# Nanobody mutants against a DUF2442 domain-containing protein from Cyanobacteriota

A tryptophan in a strand of the target is the landmark of this site: residues from several parts of the binder meet on it. The target is a DUF2442 domain-containing protein from Cyanobacteriota, and the binder is a nanobody of 113 residues. Numbers run sequentially along each chain as shown.

Target sequence: MSSMVVKQILSWQIPPDVPNLPANLMSGAIVRLTIEFDGHGYCLLVKETNGDYTFSEWHASLKTAEKRATQLFSPKGRDWETVGLQ

Starting binder sequence: QVQLVESGGGLVQPGRSLRLSCAASGYTFRLQQMAWYRQAPGKQRELVASIAFDGYTDYADSVKGRFTISRDNGKNTVYLQMNSLKPEDTAVYYCNVFGSDYWGQGTQVTVSS

Predicted starting complex, target first:
């Protein structure tokens, strides 16, 4: 087992006014957001629920991964479900 | 089709600086997070620094304030400026297109008196 999901939002609709989406991901899309710990760092994973799009970024800490997700996609802390060992 | 070539490693004394380069060829450089990892003998590969498609950077705590990642999209190149080097920074340094199996061969950095 090379990684462990730590936080997730199973269904998140990207708001219409986010400024800097990754290429090929559109506002209004519904995505699954996950943050996985891989033993050394945290991977922010984004998967479009009704398409083939995926996006991933590495971050040194859970805090920076969550902050980046908020910057890109606007979820708040209360939107996350914590899973697995903390 | 994607190729990554690291360079700039060497043997340096503690406190000195090195600048690593990662030249990327093939697919879509500007659309992906690029990262530097390092692996010391007997240890797992660890993230050192990352730079996102829009320039957002992140650093491991052990190098924060000493290392700076940057990119030049015109040259499809990512850099790692390593200042105030310590013996603990000794490792093979790899660049990677995040989310992929594309790795370079690595460049050795040795910090020793």
């Amino acid at each position: 087992m090379s990684s462990m999901v730590v936080k997730q939002i199973l269904s998140w609709q990207i708001p219409p006014d986010v400024p800097n989406l990754p290429a090929n991901l559109m506002s209004g899309a519904i995505v699954r957001l996950t943050i996985e710990f891989d033993g050394h760092g945290y991977c922010l994973l984004v998967k479009e629920t009704n398409g083939d799009y995926t996006f991933s970024e590495w971050h040194a800490s859970l805090k920076t991964a969550e902050k980046r997700a908020t910057q890109l996609f606007s979820p708040k802390g209360r939107d996350w479900e914590t899973v697995g060992l903390q | 089709q994607v190729q990554l070539v690291e360079s700039g490693g060497g043997l340096v004394q503690p406190g000195r600086s090195l600048r690593l380069s990662c030249a990327a060829s093939g697919y879509t450089f500007r659309l992906q997070q690029m990262a530097w990892y390092r692996q010391a003998p007997g240890k797992q590969r660890e993230l050192v620094a990352s730079i996102a498609f829009d320039g957002y950077t992140d650093y491991a705590d052990s190098v924060k304030g000493r290392f700076t990642i940057s990119r030049d999209n015109g040259k499809n190149t990512v850099y790692l400026q390593m200042n105030s080097l310590k013996p603990e920074d000794t490792a093979v340094y790899y660049c990677n297109v995040f989310g992929s199996d594309y790795w370079g061969q690595g460049t050795q950095v040795t910090v020793s008196s």

The landmark is target Trp58. In the starting model, binder Gln33, Leu47 and Phe98 pack against it, and Gln33 and Ser50 hydrogen-bond to its backbone. To one side lies a greasy patch of target Leu21, Pro22, Phe55 and Leu72, covered by binder Phe53. To the other side the surface turns polar, with target His59, Thr64 and Arg68 facing binder Asp54, Tyr56 and Asp58. At the edge, framework residue Gln44 hydrogen-bonds to target His40.

Structures and outcomes here are both computed: the rankings come from predicted interface scores, and no affinity has been measured. Each mutant is built on the baseline, meaning the best design so far, and replaces it only if it ranks higher.

1. The first mutant carries a single swap, tyrosine 56 to histidine, in CDR2. In the baseline, Tyr56 packs on target His59 and Arg68. Carrying histidine here, the binder is predicted to bind worse than the baseline, which stays as it was. The model gives no reliable placement for His56, so its contacts can't be read. A likely reason is that histidine offers a smaller, more polar ring to pack with.

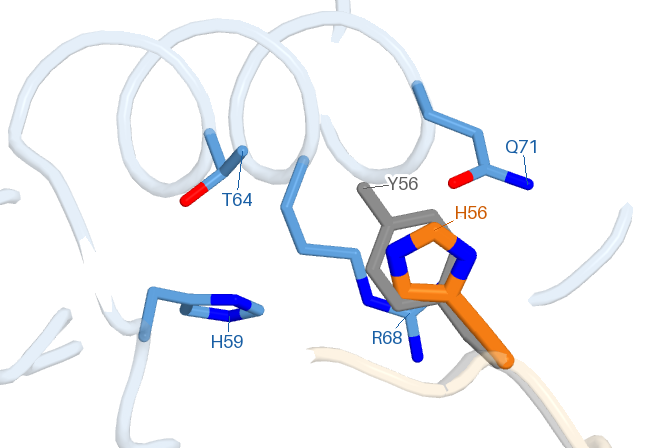
Close-up of tyrosine 56 to histidine, laid onto the earlier design's pose, with the old side chain in gray, the new one in orange and target residues His59, Thr64, Arg68 and Gln71 in blue. These views use one predicted model apiece and draw its polar contacts as dashes; only those that persist from model to model count as bonds in the text.

2. Next comes phenylalanine 53 to serine, also in CDR2. Phe53 is the residue that covers the greasy patch, packing on target Leu21, Pro22, Phe55 and Leu72. Toward the target, the serine mutant is the weaker binder by prediction, and the baseline is kept. Ser53 has no dependable position in the model. Serine is small and polar, so it probably leaves this apolar surface poorly covered.

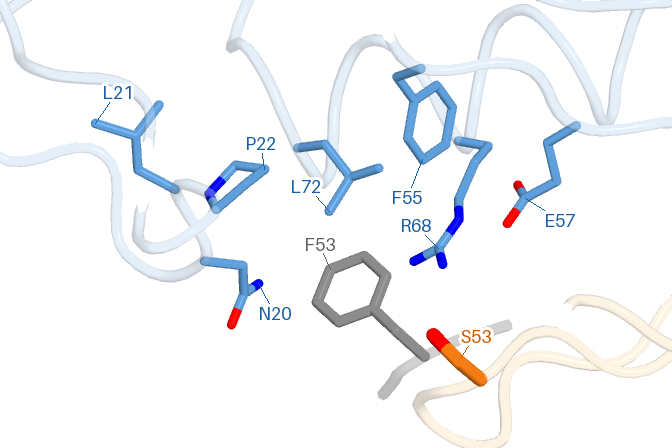
Close-up of phenylalanine 53 to serine, with target residues Asn20, Leu21, Pro22, Phe55, Glu57, Arg68 and Leu72.

3. This mutant swaps glutamine 33 to leucine in CDR1. Gln33 packs on target Glu57 and Trp58 and hydrogen-bonds to the backbone of Trp58. Scoring of the leucine mutant places it far below the baseline, which does not change. The new side chain is not confidently placed. Leucine cannot form a side-chain hydrogen bond, and that loss beside a charged glutamate plausibly explains much of the predicted drop.

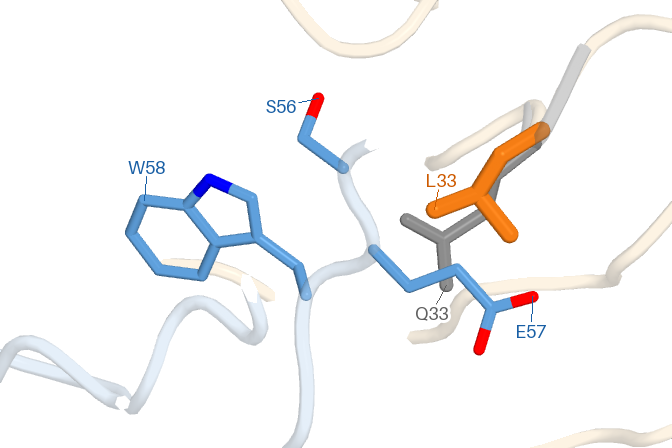
Close-up of glutamine 33 to leucine, laid onto the earlier design's pose, with target residues Ser56, Glu57 and Trp58.

4. Three swaps arrive together: serine 50 to aspartate, tyrosine 56 to isoleucine and phenylalanine 98 to glycine. Ser50 hydrogen-bonds to the backbone of target Trp58, Tyr56 packs on target His59 and Arg68, and Phe98, in CDR3, packs on target Cys43, Ser56, Glu57 and Trp58. Per the model, the combination probably impairs recognition of the target severely, so the baseline stands. None of the new residues can be placed with confidence. Two aromatic rings are gone and a negative charge has been added, but the trial cannot say which swap costs most.

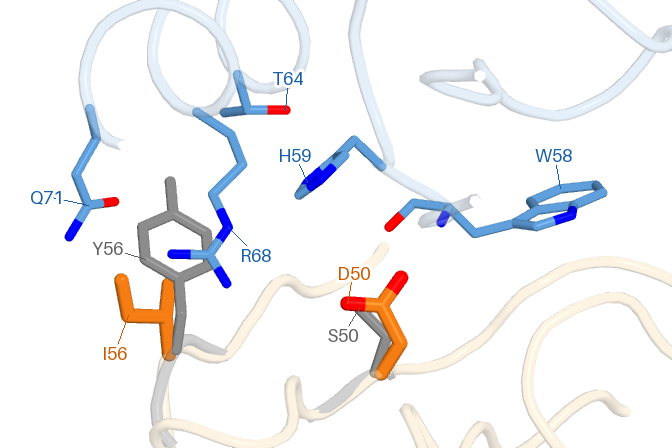
Close-up of tyrosine 56 to isoleucine and serine 50 to aspartate, laid onto the earlier design's pose, with target residues Trp58, His59, Thr64, Arg68 and Gln71.

5. Here the swap is aspartate 58 to histidine in CDR2. Asp58 hydrogen-bonds to target His59 and Thr64 and to the backbone of target Ala60, and it also packs on Thr64. Predicted affinity for the target, set against the baseline, is much lower, and the baseline is unchanged. No trustworthy contacts are available for His58. The swap trades a compact, negatively charged side chain for a bulkier ring, which probably disturbs this hydrogen-bonding cluster.

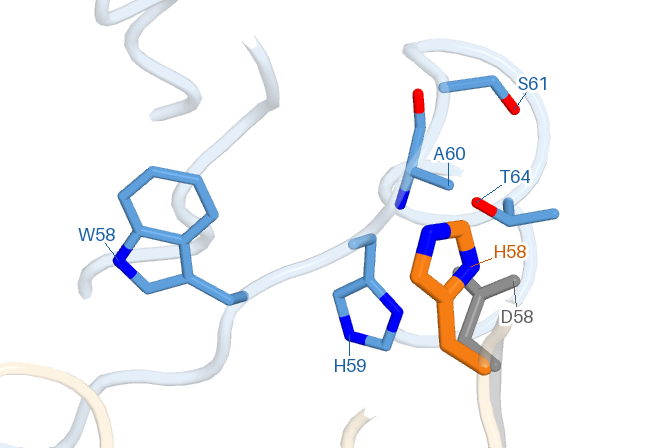
Close-up of aspartate 58 to histidine, laid onto the earlier design's pose, with target residues Trp58, His59, Ala60, Ser61 and Thr64.

6. Leucine 31 to arginine changes a CDR1 residue at the rim, where Leu31 only grazes target Ala23. Carrying arginine, the binder is probably a stronger binder than the baseline, and Arg31 is carried forward. The new side chain makes no more than a slight touch on target Phe55. Contacts this light do not explain the predicted gain.

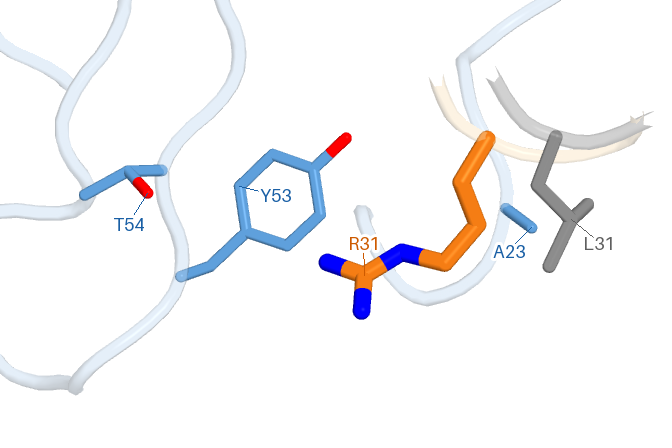
Close-up of leucine 31 to arginine, with target residues Ala23, Tyr53 and Thr54.

7. This mutant combines arginine 31 to leucine, glutamine 32 to valine and phenylalanine 53 to tryptophan. Arg31 grazes target Phe55, Gln32 has no steady contact with the target, and Phe53 covers target Leu21, Pro22, Phe55 and Leu72. With all three swaps, the binder is predicted to bind far worse than the baseline, which keeps its Arg31, Gln32 and Phe53. The replacements have no reliable pose. Tryptophan is larger than phenylalanine and may not fit the same patch, but the swaps were not separated.

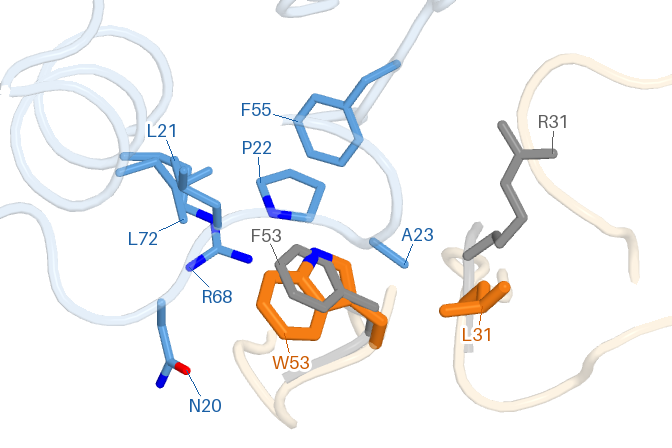
Close-up of phenylalanine 53 to tryptophan and arginine 31 to leucine, with target residues Asn20, Leu21, Pro22, Ala23, Phe55, Arg68 and Leu72.

8. Tyrosine 56 to phenylalanine removes one hydroxyl group from the ring that packs on target His59 and Arg68. Toward the target, this mutant is by prediction much the stronger binder, and Phe56 joins the baseline. The new ring packs on target Thr64 as well as on His59 and Arg68. Elsewhere, binder Arg31 now packs on target Tyr53 and Gln32 hydrogen-bonds to the backbone of target Ser56, while Asp58 loses its hydrogen bond to Thr64. The likely reason is that a fully apolar ring packs here without a polar group to bury.

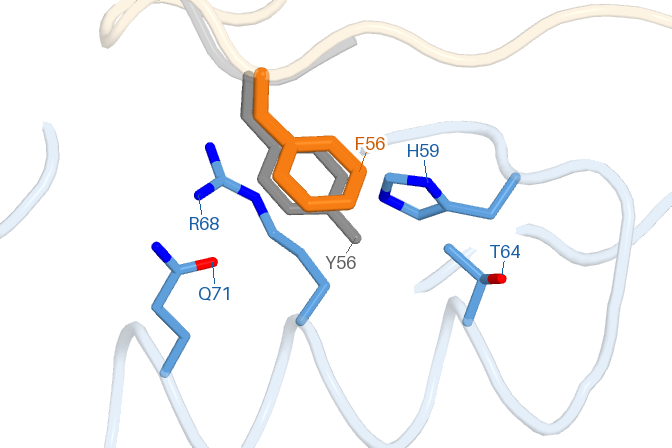
Close-up of tyrosine 56 to phenylalanine, with target residues His59, Thr64, Arg68 and Gln71.

9. The swaps are arginine 30 to isoleucine, aspartate 58 to glutamate and tyrosine 59 to glutamine. Arg30 lightly touches target Pro22 and Ala23, and Tyr59 does the same to target Trp58 and Ala60. Asp58 packs on target His59 and Ala60 and hydrogen-bonds to His59 and to the backbone of Ala60. Scoring places this mutant far below the baseline, which is retained. Glu58 keeps both hydrogen bonds and packs on target His59 and Thr64, whereas Ile30 and Gln59 hold no steady contact. Binder Arg31 moves from target Tyr53 to Ala23, and Gln32 loses its hydrogen bond to the backbone of Ser56. These losses may contribute, but they look small beside the predicted drop, and no single swap can be blamed.

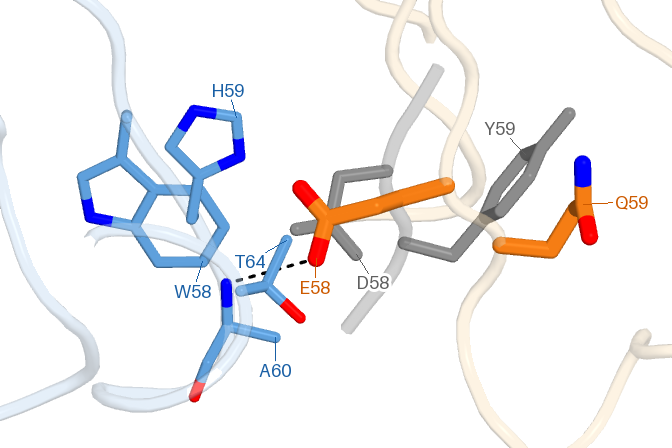
Close-up of aspartate 58 to glutamate and tyrosine 59 to glutamine, with target residues Trp58, His59, Ala60 and Thr64.

10. Another triple mutant brings arginine 31 to serine, glutamine 33 to asparagine and phenylalanine 98 to tyrosine. Arg31 packs on target Tyr53 and Phe55. Gln33 packs on target Glu57 and Trp58 and hydrogen-bonds to the backbone of Trp58, while Phe98 packs on target Cys43, Ser56, Glu57 and Trp58. Per the model, the trio probably enhances recognition of the target, and all three swaps enter the baseline. Asn33 hydrogen-bonds to target Glu57 and to the backbone of Ser56, and packs on Phe55. Tyr98 keeps the packing of Phe98, and Ser31 merely brushes Ala23. Binder Ser50 gains a hydrogen bond to the backbone of Trp58, Asp54 gains one to target Asn20, and Asp58 now packs on Trp58, although Gln32 loses its bond to the backbone of Ser56. The richer polar network is a plausible reason, with credit shared among the swaps.

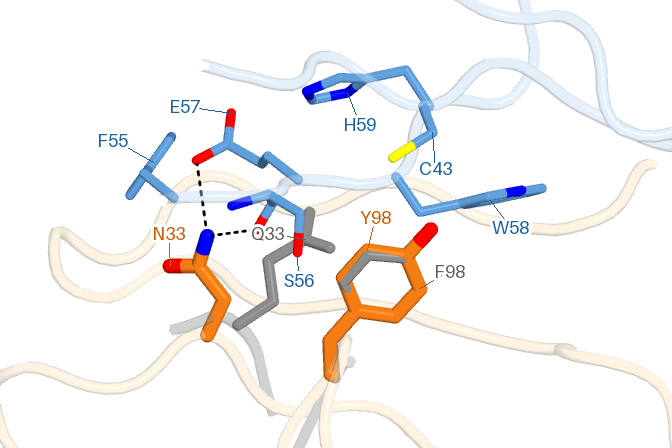
Close-up of phenylalanine 98 to tyrosine and glutamine 33 to asparagine, with target residues Cys43, Phe55, Ser56, Glu57, Trp58 and His59.

11. Position 56 is tested again, with phenylalanine 56 to isoleucine. Phe56 packs on target His59, Thr64 and Arg68. The predicted affinity is much lower than the baseline's, so Phe56 remains. Ile56 has no well-defined placement. Isoleucine is apolar too, which suggests that the flat aromatic ring matters here, and not greasiness alone.

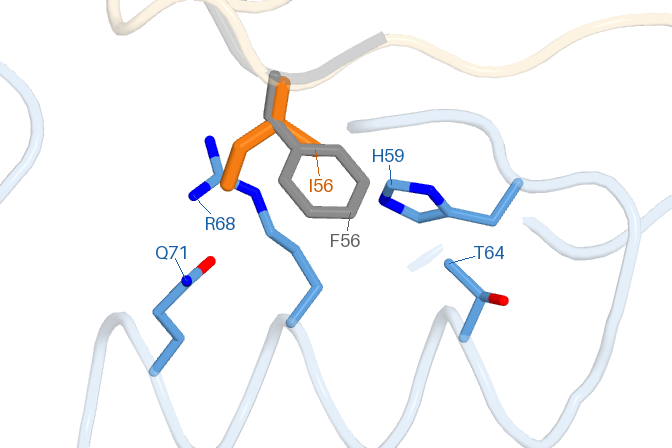
Close-up of phenylalanine 56 to isoleucine, laid onto the earlier design's pose, with target residues His59, Thr64, Arg68 and Gln71.

12. Aspartate 54 to asparagine is a near-perfect match in size. Asp54, in CDR2, forms a salt bridge with target Arg68 and hydrogen-bonds to target Asn20. Carrying asparagine, the binder is probably a far weaker binder than the baseline, which keeps Asp54. The model does not settle on a pose for Asn54. Asparagine has no charge, so the salt bridge to Arg68 cannot form, and this is the likeliest cause.

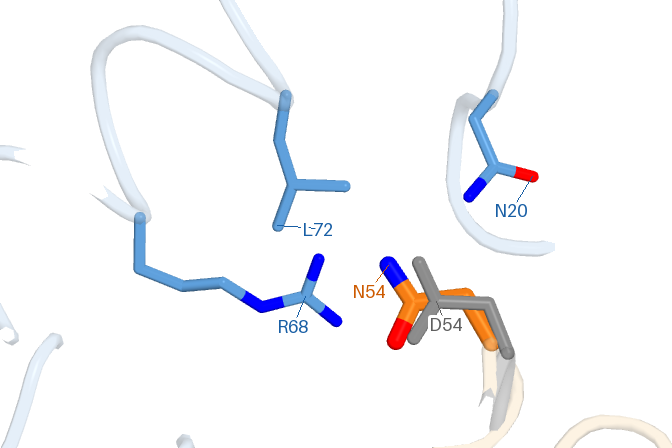
Close-up of aspartate 54 to asparagine, laid onto the earlier design's pose, with target residues Asn20, Arg68 and Leu72.

13. Phenylalanine 56 to leucine puts a different apolar side chain against target His59, Thr64 and Arg68. The leucine mutant is predicted to bind far worse than the baseline, and Phe56 stays. Leu56 packs only on Arg68. Nearby, binder Phe53 no longer packs on target Leu21, Asp54 loses its hydrogen bond to Asn20, and Asp58 loses its bond to His59. Without an aromatic ring, the side chain probably covers too little of this surface.

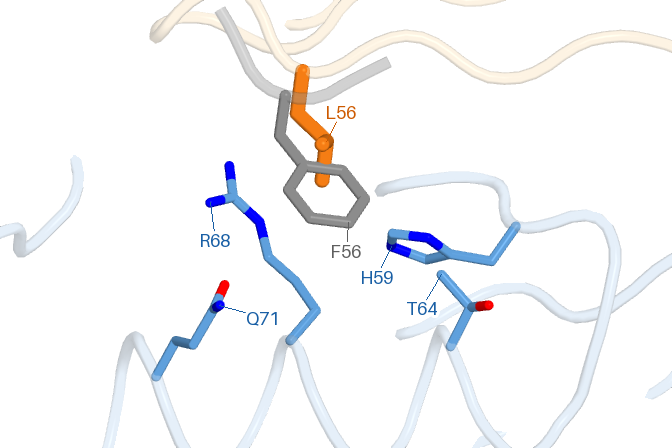
Close-up of phenylalanine 56 to leucine, with target residues His59, Thr64, Arg68 and Gln71.

14. This mutant joins phenylalanine 56 to tryptophan, aspartate 58 to serine and tyrosine 98 to tryptophan. Phe56 packs on target His59, Thr64 and Arg68. Asp58 packs on target Trp58, His59 and Ala60, with hydrogen bonds to His59 and to the backbone of Ala60. Tyr98 packs on target Cys43, Ser56, Glu57 and Trp58. Toward the target, the triple mutant is by prediction much the weaker binder, and the baseline holds. None of the new side chains is placed reliably. The changes add bulk at two positions and remove a negative charge at the third, and their effects cannot be separated.

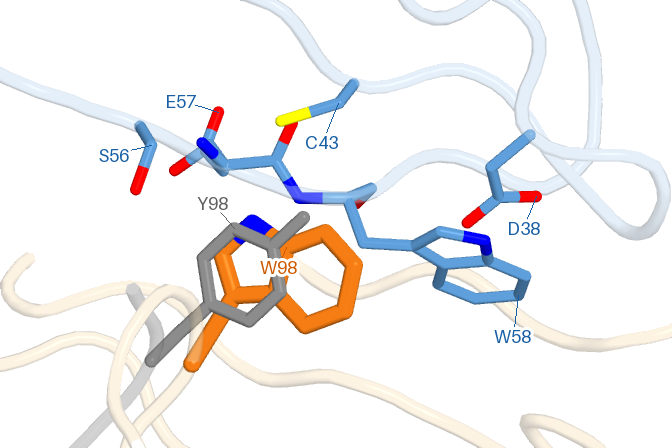
Close-up of tyrosine 98 to tryptophan, with target residues Asp38, Cys43, Ser56, Glu57 and Trp58.

15. The swaps are serine 31 to alanine, phenylalanine 53 to methionine and glycine 99 to glutamine. Ser31 brushes target Ala23, Phe53 packs on target Leu21, Pro22, Phe55 and Leu72, and Gly99 lightly touches target Ser56. Scoring places the mutant far below the baseline, which is unchanged. Contacts for the new residues are too uncertain to interpret. Losing the ring at position 53 may matter, since that residue had the most packing to lose, but the trial does not isolate it.

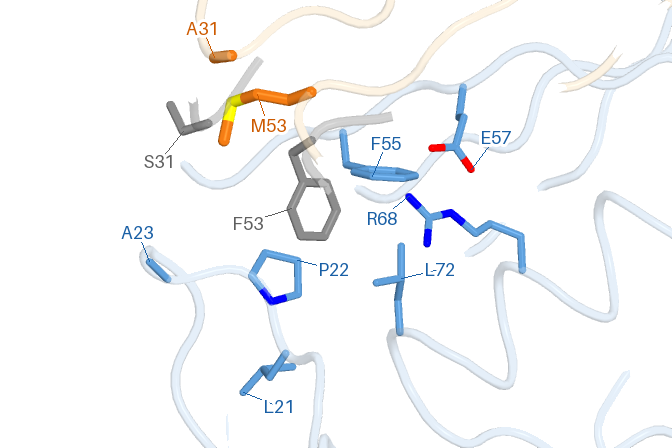
Close-up of phenylalanine 53 to methionine and serine 31 to alanine, with target residues Leu21, Pro22, Ala23, Phe55, Glu57, Arg68 and Leu72.

16. Serine 31 to isoleucine is a lone swap at the rim, where Ser31 only brushes target Ala23. Per the model, it probably leaves recognition of the target intact, at about the baseline's level, so Ser31 is kept. Ile31 packs on Ala23 more firmly than serine does. That extra apolar contact seems to be worth little at this edge.

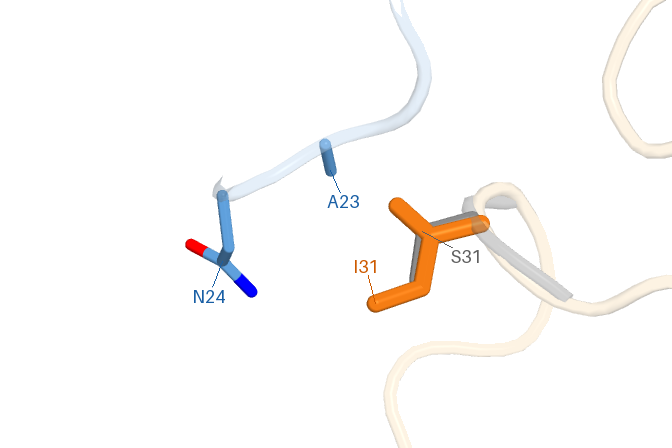
Close-up of serine 31 to isoleucine, with target residues Ala23 and Asn24.

17. The mutant carries serine 31 to asparagine, phenylalanine 56 to tyrosine and aspartate 58 to glutamate. Ser31 brushes target Ala23, and Phe56 packs on target His59, Thr64 and Arg68. Asp58 packs on target Trp58, His59 and Ala60 and hydrogen-bonds to His59 and to the backbone of Ala60. Predicted affinity is lower than the baseline's, and none of the swaps is adopted. Asn31 packs on Ala23, while Tyr56 keeps His59 and Arg68 but not Thr64. Glu58 adds a hydrogen bond to Thr64 and stops packing on Ala60, and binder Ser50 loses its bond to the backbone of Trp58. The hydroxyl restored at position 56 may contribute, but the swaps came together.

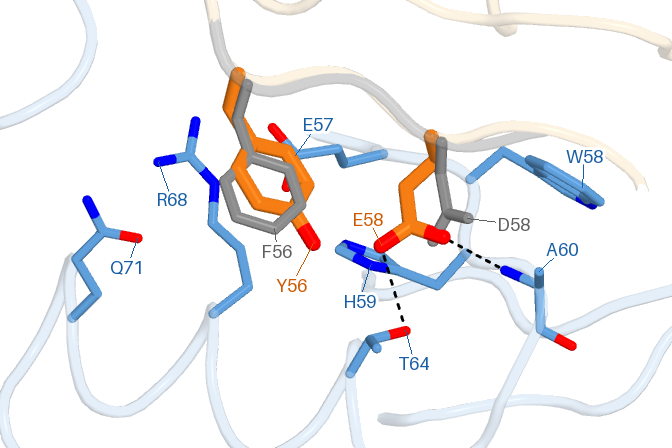
Close-up of aspartate 58 to glutamate and phenylalanine 56 to tyrosine, with target residues Glu57, Trp58, His59, Ala60, Thr64, Arg68 and Gln71.

The overall best is the mutant from paragraph 10, predicted to bind far better than the starting design. It differs from the start by Ser31, Asn33, Phe56 and Tyr98.

Final binder sequence: QVQLVESGGGLVQPGRSLRLSCAASGYTFRSQNMAWYRQAPGKQRELVASIAFDGFTDYADSVKGRFTISRDNGKNTVYLQMNSLKPEDTAVYYCNVYGSDYWGQGTQVTVSS

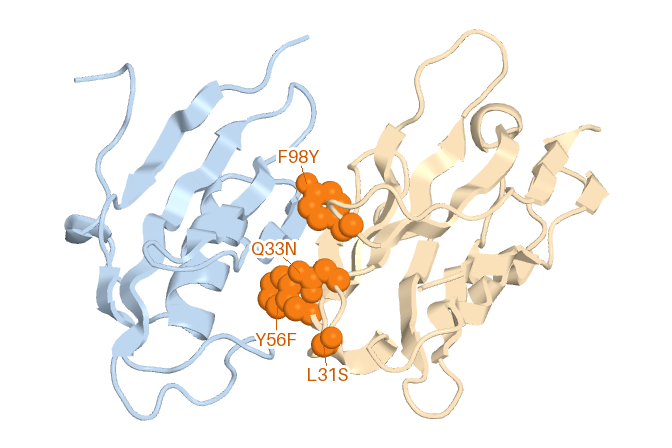
The whole final complex, with the target in pale blue, the binder in pale orange and the side chains that differ from the start as orange spheres.

What this target wants from a binder, as far as the predictions go, is aromatic packing combined with well-placed polar groups. At position 56 they favor phenylalanine against target His59, Thr64 and Arg68. Histidine, isoleucine and leucine each rank lower as single swaps, and tyrosine ranks well below phenylalanine in the direct comparison. At position 53 they favor phenylalanine on the patch of Leu21, Pro22, Phe55 and Leu72. Serine alone ranks lower there, while tryptophan and methionine were seen only in losing combinations.

Position 54 calls for a negative charge to pair with target Arg68, and asparagine is no substitute. Position 58 favors aspartate. Histidine alone ranks far lower, and glutamate and serine appear only in combinations that lose, even though glutamate keeps the main hydrogen bonds. Position 33 needs a polar side chain near target Glu57: leucine ranks far lower than glutamine, and asparagine forms good hydrogen bonds but was tested only within a winning trio.

Around target Trp58, a phenylalanine or tyrosine at position 98 packs well, while glycine and tryptophan there belong to losing combinations. Ser50 supports the same tryptophan through its backbone, and aspartate at 50 is doubtful for the same reason of shared blame. Leu47 also packs there but was never varied. Position 31 is more forgiving, since serine and isoleucine rank alike, though arginine did outrank leucine in the earlier background. The predictions therefore favor keeping the aromatic rings at 53, 56 and 98 and the acids at 54 and 58, and avoiding greasy replacements at 33 and non-aromatic ones at 56.